# Tuning a nanobody against a Chloroflexota monooxygenase

The target was an antibiotic biosynthesis monooxygenase from Chloroflexota, possibly one domain of the full protein: MITEIAIFTAVAGKEEELAQGIIRGLDVIRQHPECISAHVTRCIEQPGRFMVTNSWSTLEAHTVDFREGPLFPQWRSHITGLFEGAPEVFHYQAF

The starting binder was a nanobody of 115 residues: EVQLVESGGGLVQTGDSLRLSCAASGSNVSYYLMAWFRQAPGKQRELVARVLGGGTASYADFAKVRFTISRDTAKQTVYLQMSSLRPEDTAVYYCAVIKGWDDYWGQGTQVTVSS

The predicted pose of the binder on its target:
Amino acid sequence: MITEIAIFTAVAGKEEELAQGIIRGLDVIRQHPECISAHVTRCIEQPGRFMVTNSWSTLEAHTVDFREGPLFPQWRSHITGLFEGAPEVFHYQAF
Amino acid sequence: EVQLVESGGGLVQTGDSLRLSCAASGSNVSYYLMAWFRQAPGKQRELVARVLGGGTASYADFAKVRFTISRDTAKQTVYLQMSSLRPEDTAVYYCAVIKGWDDYWGQGTQVTVSS
């Protein structure tokens, strides 16, 4: 099991739109058969900053199957234009 | 790598229609999300419309009634049909292809709407 952490910073003035876009986008991510869970939390100190926390069966389930599959454009379509730059995305495993 | 070339911008009058085109080359973009953005002087770049590979489109509120995005997969081209243009639509219009977390942009095409 692999944990994905993705950090998004909203475009100024688009914070609530991004929040709702991520919520809808998580429903797309959850459709993937190798997605175990998908959640979003909002930074208390910086309310325009959001942390998406997803669990995947394997690293490649996220970085290859999901990212190169048909669900990824659908996920992006809910948040395109609402965040700055690229999200910071890293993967974590138990040790 | 993806290369994008916008065309169809120009100077028009209030109430006119204009069709923007964006041709993609360098790789097959048929599966990727494509979008139009615009940026007026002194303002942030904003989304106008986006279209999925299957043709499903969505729009910013200001564009929902007056603008239509479409794509021709065989020509690797995305279009923005703009109608009932207003001076507020004056901006540089940018085409984008969304490939993973890599966004590819064209050079932009100027649209100027005179009163």
């Amino acid at each position: 099991m692999i944990t994905e952490i993705a950090i998004f910073t909203a475009v100024a003035g688009k914070e609530e739109e991004l929040a709702q876009g991520i919520i809808r986008g998580l429903d797309v991510i959850r459709q993937h058969p190798e997605c175990i869970s998908a959640h979003v939390t909002r930074c208390i100190e910086q309310p325009g900053r959001f942390m998406v926390t997803n669990s995947w069966s394997t690293l490649e389930a996220h970085t290859v199957d999901f990212r190169e599959g048909p669900l990824f454009p659908q996920w992006r379509s809910h948040i395109t234009g609402l965040f700055e730059g690229a999200p910071e995305v890293f993967h974590y495993q138990a040790f | 790598e993806v290369q994008l070339v916008e065309s169809g911008g120009g100077l028009v009058q209030t109430g006119d229609s204009l069709r923007l085109s964006c041709a993609a080359s360098g790789s097959n973009v048929s599966y990727y999300l494509m979008a139009w953005f615009r940026q007026a002087p002194g303002k942030q770049r904003e989304l106008v419309a986006r279209v999925l590979g299957g043709g499903t489109a969505s729009y910013a509120d200001f564009a929902k009634v007056r603008f239509t995005i479409s794509r021709d997969t065989a020509k690797q081209t995305v279009y923005l049909q703009m109608s009932s243009l207003r001076p507020e639509d004056t901006a540089v219009y940018y085409c984008a292809v969304i490939k993973g977390w890599d966004d590819y942009w064209g050079q932009g095409t100027q649209v100027t709407v005179s009163s």

The site centered on a largely helical stretch of the target from Phe72 to Gly81, with Arg67, Phe8, Phe83 and Pro87 nearby. Every structure and binding outcome described here is a computed prediction, and none comes from an experiment. Residues are numbered sequentially along each chain, without an antibody numbering scheme.

In the starting model, the binder's Trp101, in CDR3, nestled against target Phe8, Phe72, Trp75, Arg76, Ile79, Phe83 and Pro87. Target Arg76 also formed a salt bridge with binder Asp103, hydrogen-bonded to the backbone of Gly100, and lay against Ile98 and Leu33. The binder's Leu33 and Arg50 touched target Ser77, with Arg50 hydrogen-bonding to its backbone. Binder Leu52 covered target Pro73 and Gln74, while framework Phe37 met Thr80 and Gly81.

Each round applied one or two substitutions to the best design so far and was judged against it.

## Round 1: L33V + D103L

L33V + D103L brought a large predicted loss, and the complex could not be modelled reliably. Valine shortened the CDR1 side chain that had reached target Arg76 and Ser77, while leucine removed the CDR3 charge that had paired with Arg76. Either change could have been responsible.

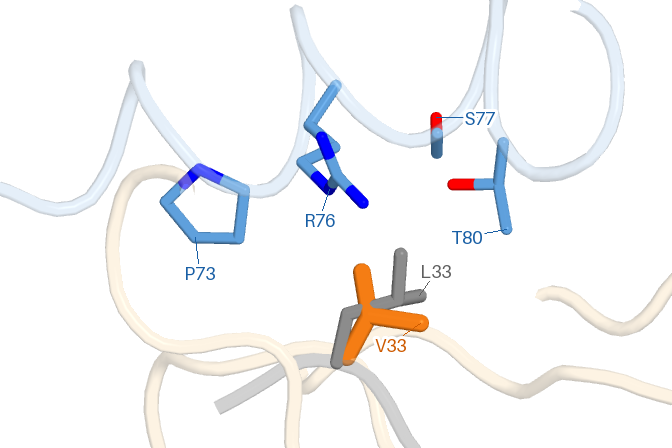
L33V beside target Pro73, Arg76, Ser77 and Thr80, with the old side chain gray, the new one orange and target residues blue. Each close-up shows one of several predicted models, with close polar atoms joined by dashes; only those that persist from model to model count as bonds in the text.

## Round 2: V29I + I98E

With V29I + I98E, computed binding went down sharply and no dependable pose emerged. Binder Val29, in CDR1, had made no stable contact, whereas Ile98 had rested against target Arg76. Glutamate might seem a natural partner for arginine, but it may have been a poor replacement for nonpolar packing. The pair left that unproven.

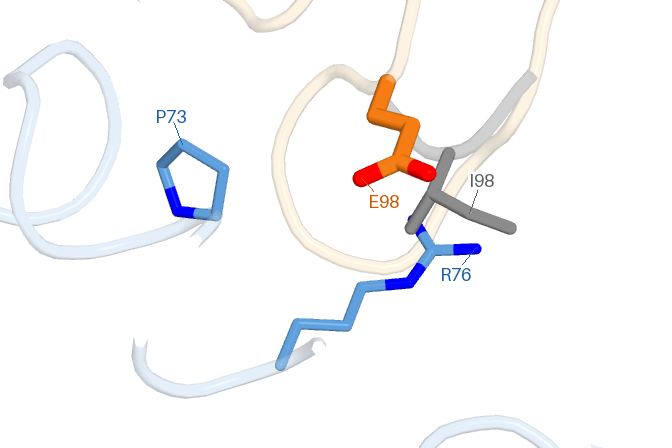
I98E near target Pro73 and Arg76.

## Round 3: D102K

D102K was computed to be unfavorable. Neither aspartate nor lysine at this CDR3 position held a lasting contact with the target, so the contacts did not explain the cost of reversing the charge.

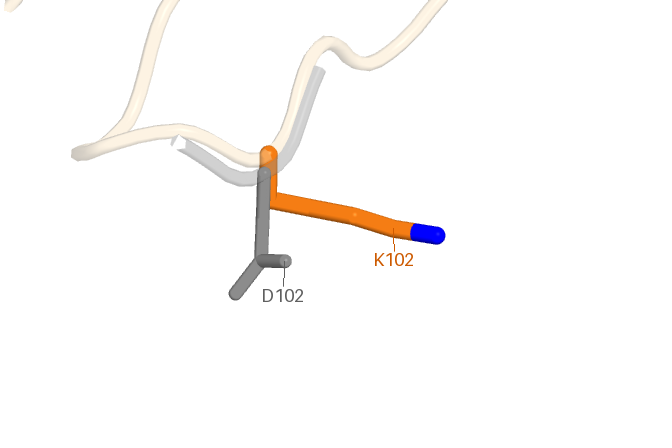
D102K, with no target residue close enough to draw.

## Round 4: L33V + G100F

The L33V + G100F variant scored far below the starting design and had no trustworthy pose. It trimmed the leucine beside target Arg76 and Ser77 and added a bulky ring where the binder's backbone had hydrogen-bonded to Arg76. Lost packing and crowding were both plausible, and could not be separated.

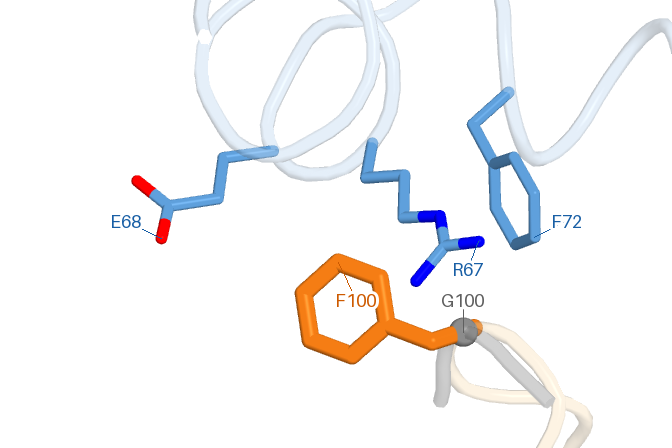
G100F near target Arg67, Glu68 and Phe72.

## Round 5: L33A + D103S

L33A + D103S was predicted to bind much worse, with the binder's placement left uncertain. Alanine offered only a methyl group where leucine had met target Arg76 and Ser77. Serine could hydrogen-bond but could not replace the charge of binder Asp103. As in round 1, two partners of Arg76 had changed at once.

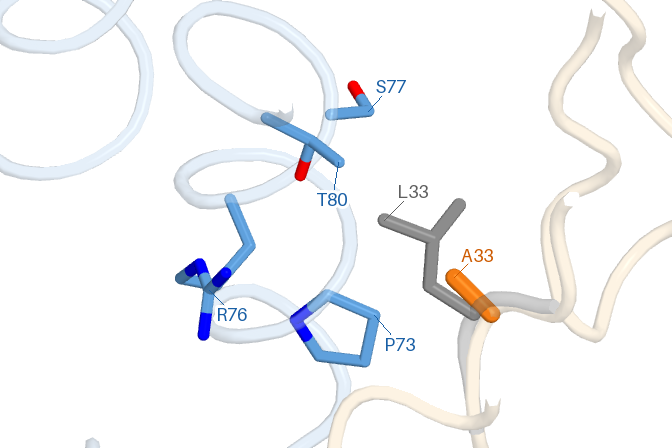
L33A, overlaid on the earlier design's pose, with target Pro73, Arg76, Ser77 and Thr80.

## Round 6: L33E

L33E alone produced a large predicted loss and no reliable complex. Binder Asp103 was untouched this time, so the result isolated position 33. A carboxylate is costly to strip of water, and the likely reading was that this spot against target Arg76 and Ser77 suited leucine's hydrocarbon better, despite the nearby positive charge.

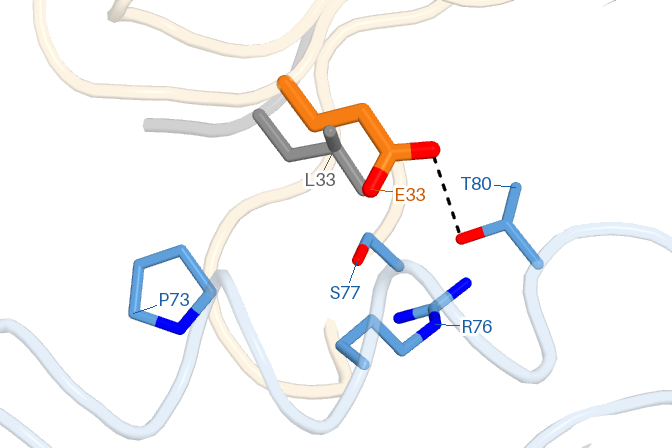
L33E beside target Pro73, Arg76, Ser77 and Thr80.

## Round 7: L52Y + I98L

Computed binding fell steeply with L52Y + I98L, and the model did not settle on a pose. Tyrosine put a large ring in CDR2 where leucine had covered target Pro73 and Gln74. Leucine at 98 kept the size of isoleucine but moved its branch point beside target Arg76. Either altered shape might have spoiled the fit.

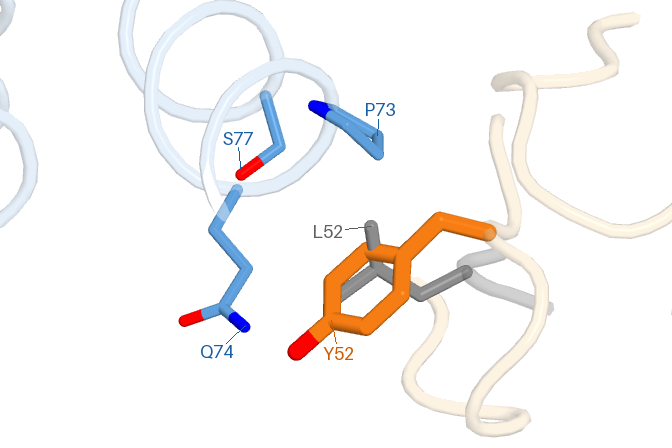
L52Y near target Pro73, Gln74 and Ser77.

## Round 8: L33Y + D103S

L33Y + D103S was computed to be strongly unfavorable, again without a credible pose. Tyrosine may have been too large for the space by target Arg76 and Ser77, but the loss of the binder's salt bridge to Arg76 confounded that reading.

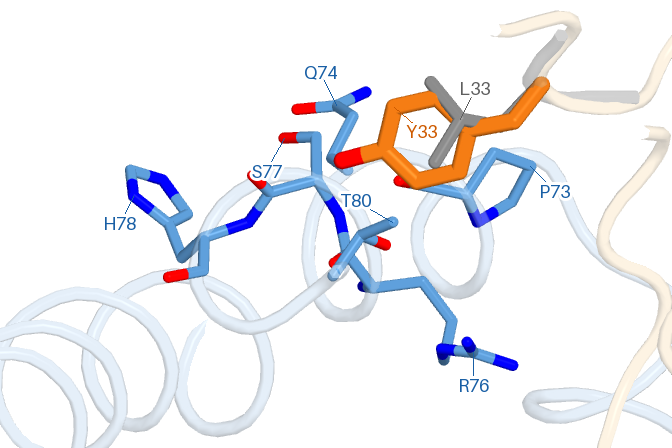
L33Y, placed on the earlier design's pose, near target Pro73, Arg76, Ser77 and His78.

## Round 9: Y31E + L52K

Y31E + L52K scored far below the starting design, and its position on the target was unresolved. Binder Tyr31 had only grazed target Pro73, while Leu52 had sat against Pro73 and Gln74. Both became charged near a proline ring that offers no complementary charge, which may have been the difficulty.

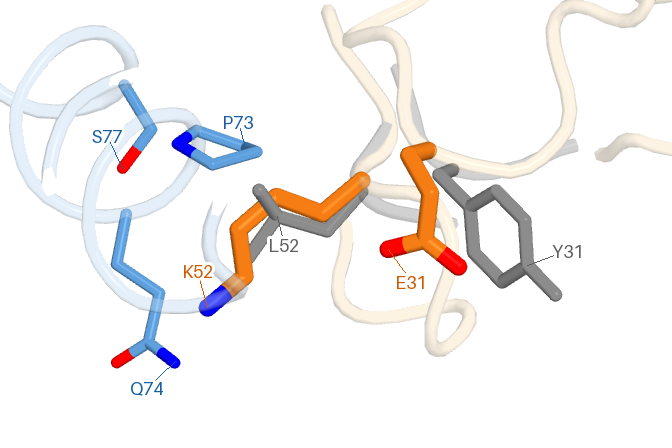
L52K and Y31E, superimposed on the earlier design's pose, with target Pro73, Gln74 and Ser77.

## Round 10: G100T

G100T gave a large predicted loss. The binder's backbone kept its hydrogen bond to target Arg76, and threonine added a contact with Phe72, but neighboring Trp101 lost its contact with target Trp75. Threonine branches right next to the backbone and may have nudged the tryptophan out of its best fit.

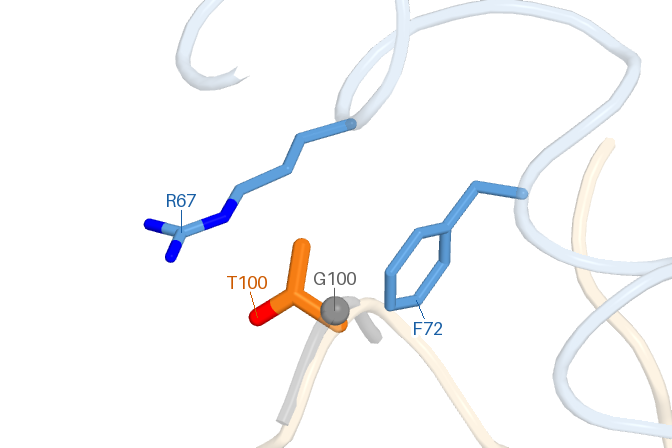
G100T beside target Arg67 and Phe72.

## Round 11: L52F

L52F was predicted to bind far worse, and no firm pose was found. Phenylalanine kept the position hydrophobic, so nonpolar character alone was apparently not enough. The surface over target Pro73 and Gln74 seemed to suit a compact leucine better than a flat ring, consistent with round 7.

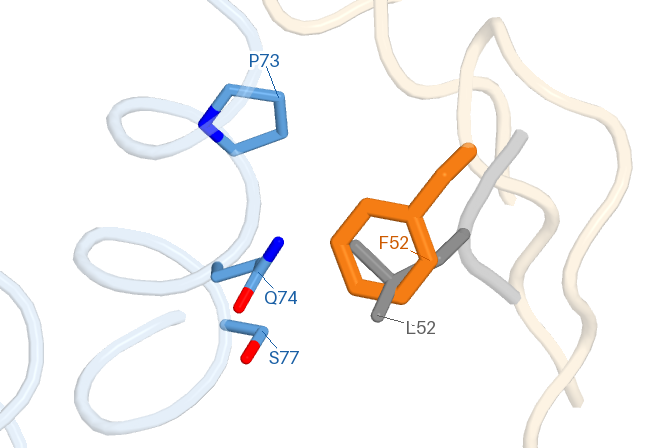
L52F near target Pro73, Gln74 and Ser77.

## Round 12: N28D + G54D

N28D + G54D delivered a predicted gain and became the best design so far. Neither position, in CDR1 and CDR2 respectively, touched the target consistently before or after. The added negative charges might have acted at long range or on loop shape, but the contacts gave no explanation, and neither substitution could be credited alone.

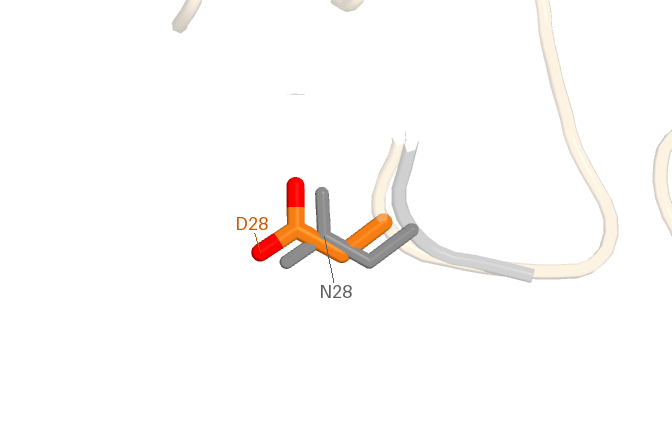
N28D, with no target residue near enough to show.

## Round 13: I98M + D102K

With I98M + D102K, computed binding went up, and both substitutions were carried forward. Methionine kept the contact with target Arg76 and also reached Thr80, as a longer, flexible, nonpolar side chain can. Binder Lys102 made no persistent contact. Because D102K alone had been unfavorable in round 3, methionine was the likelier source of the gain, although that earlier test used a different background.

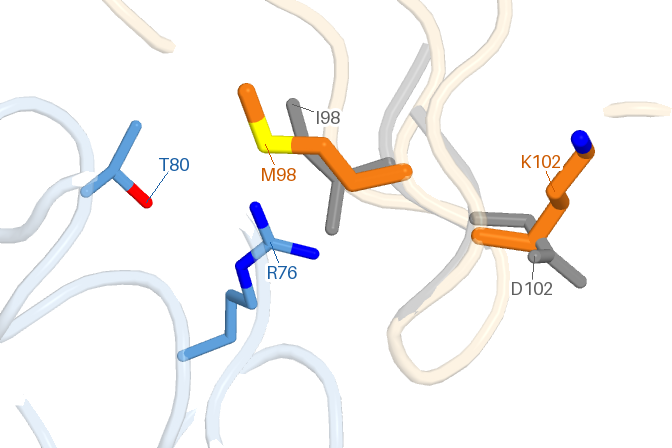
I98M and D102K, with target Arg76 and Thr80.

## Round 14: D28N + M98E

D28N + M98E scored far below the best design so far. Binder position 28 stayed out of contact, while Glu98 still touched target Arg76 but no longer Thr80. Binder Leu33 lost Arg76 and Ser77, and Phe37 lost Thr80. Meanwhile, binder Tyr31 picked up target Gly69 and Pro70, and Tyr32 picked up Glu68, suggesting that the nanobody had shifted. Glutamate was the likelier cause, echoing round 2, though it was not tested alone.

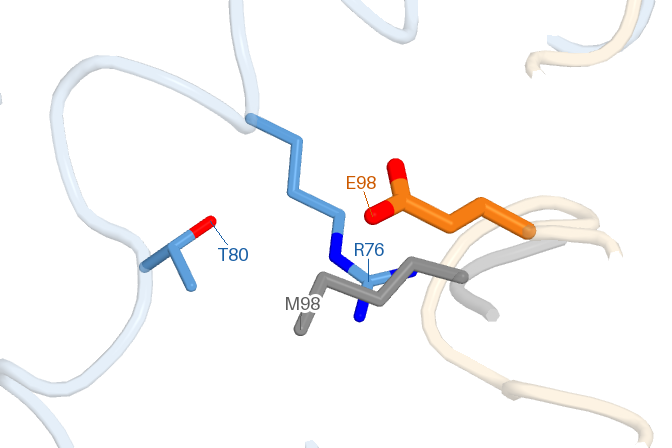
M98E beside target Arg76 and Thr80.

## Round 15: L52W + W101I

L52W + W101I caused a large predicted loss and left the pose undetermined. Isoleucine was probably too small to replace the binder's tryptophan among target Phe8, Phe72, Trp75 and their neighbors. However, a still larger ring had also arrived at position 52, where phenylalanine alone had been costly.

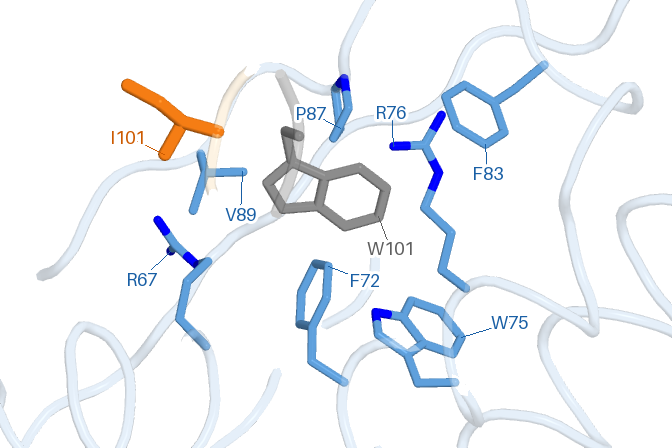
W101I, laid over the earlier design's pose, among target Phe72, Trp75, Arg76, Phe83 and Pro87.

## Round 16: G100D

G100D left computed binding essentially unchanged and was not adopted. Aspartate preserved the backbone hydrogen bond to target Arg76 and added a salt bridge with Arg67. The new pairing may only have repaid the cost of desolvating the charges and giving up glycine's flexibility. Still, the position evidently had room for a side chain.

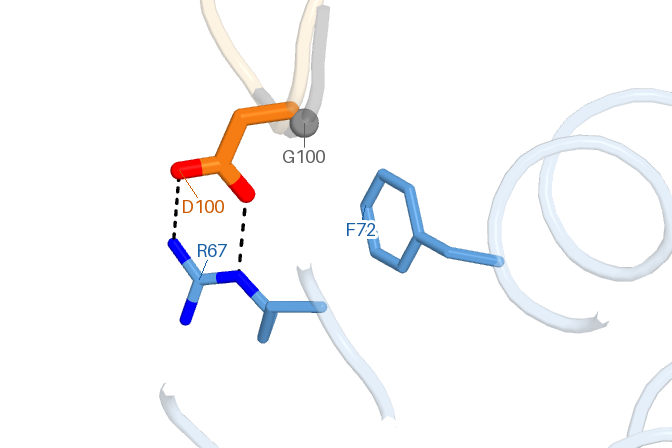
G100D near target Arg67 and Phe72.

## Round 17: G100K

G100K was predicted to bind worse. Lysine retained the backbone hydrogen bond to target Arg76, lay against Arg67 and Phe72, and formed a salt bridge with Glu68, but binder Met98 lost its contact with Thr80. A small loop shift, or a positive charge close to Arg67, may have outweighed the additions.

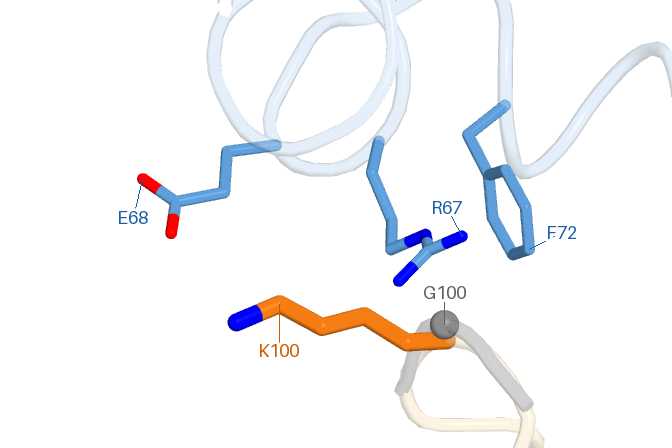
G100K with target Arg67, Glu68 and Phe72.

## Round 18: S58G

S58G was computed to be favorable and was kept. Neither serine nor glycine at this CDR2 position made a stable contact, but binder Leu52 now reached target Ser77 as well. Glycine's backbone freedom may have let the loop settle closer to the helix.

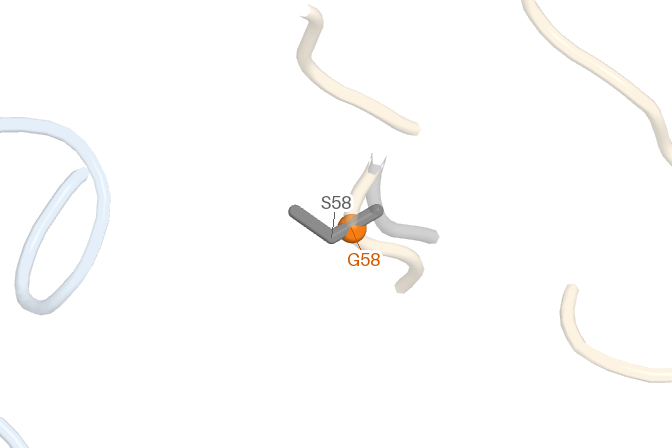
S58G, with no target residue within drawing distance.

## The final design and what the target wants

The best design overall carried N28D + G54D + S58G + I98M + D102K: EVQLVESGGGLVQTGDSLRLSCAASGSDVSYYLMAWFRQAPGKQRELVARVLGDGTAGYADFAKVRFTISRDTAKQTVYLQMSSLRPEDTAVYYCAVMKGWKDYWGQGTQVTVSS

It was predicted to bind far better than the start, with a confidently modelled interface. The original contacts remained, joined by binder Met98 and framework Leu47 against target Thr80, and binder Leu52 against Ser77.

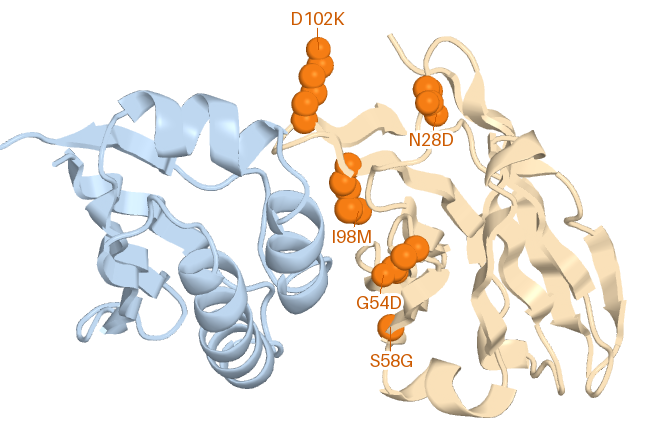
The whole final complex, with the target pale blue, the binder pale orange and side chains that differ from the start as orange spheres.

The predictions favor a binder that surrounds target Arg76 and fills the neighboring hydrophobic patch. In this nanobody, that meant a large aromatic at 101, an acid at 103 and a backbone hydrogen bond from 100. Trp101 and Asp103 were never changed alone, so the case for them rests mainly on their contacts. Along the helix, the models favor leucine at binder positions 33 and 52 and a flexible nonpolar side chain such as methionine at 98, supported by Phe37, Leu47 and Arg50.

They disfavor aromatic rings at 52, glutamate at 33 and probably at 98, and threonine or lysine at 100, where glycine and aspartate did about equally well. An added salt bridge did not ensure a predicted gain. What the models favored was keeping the existing packing intact and extending it modestly, sometimes through changes outside the contact surface.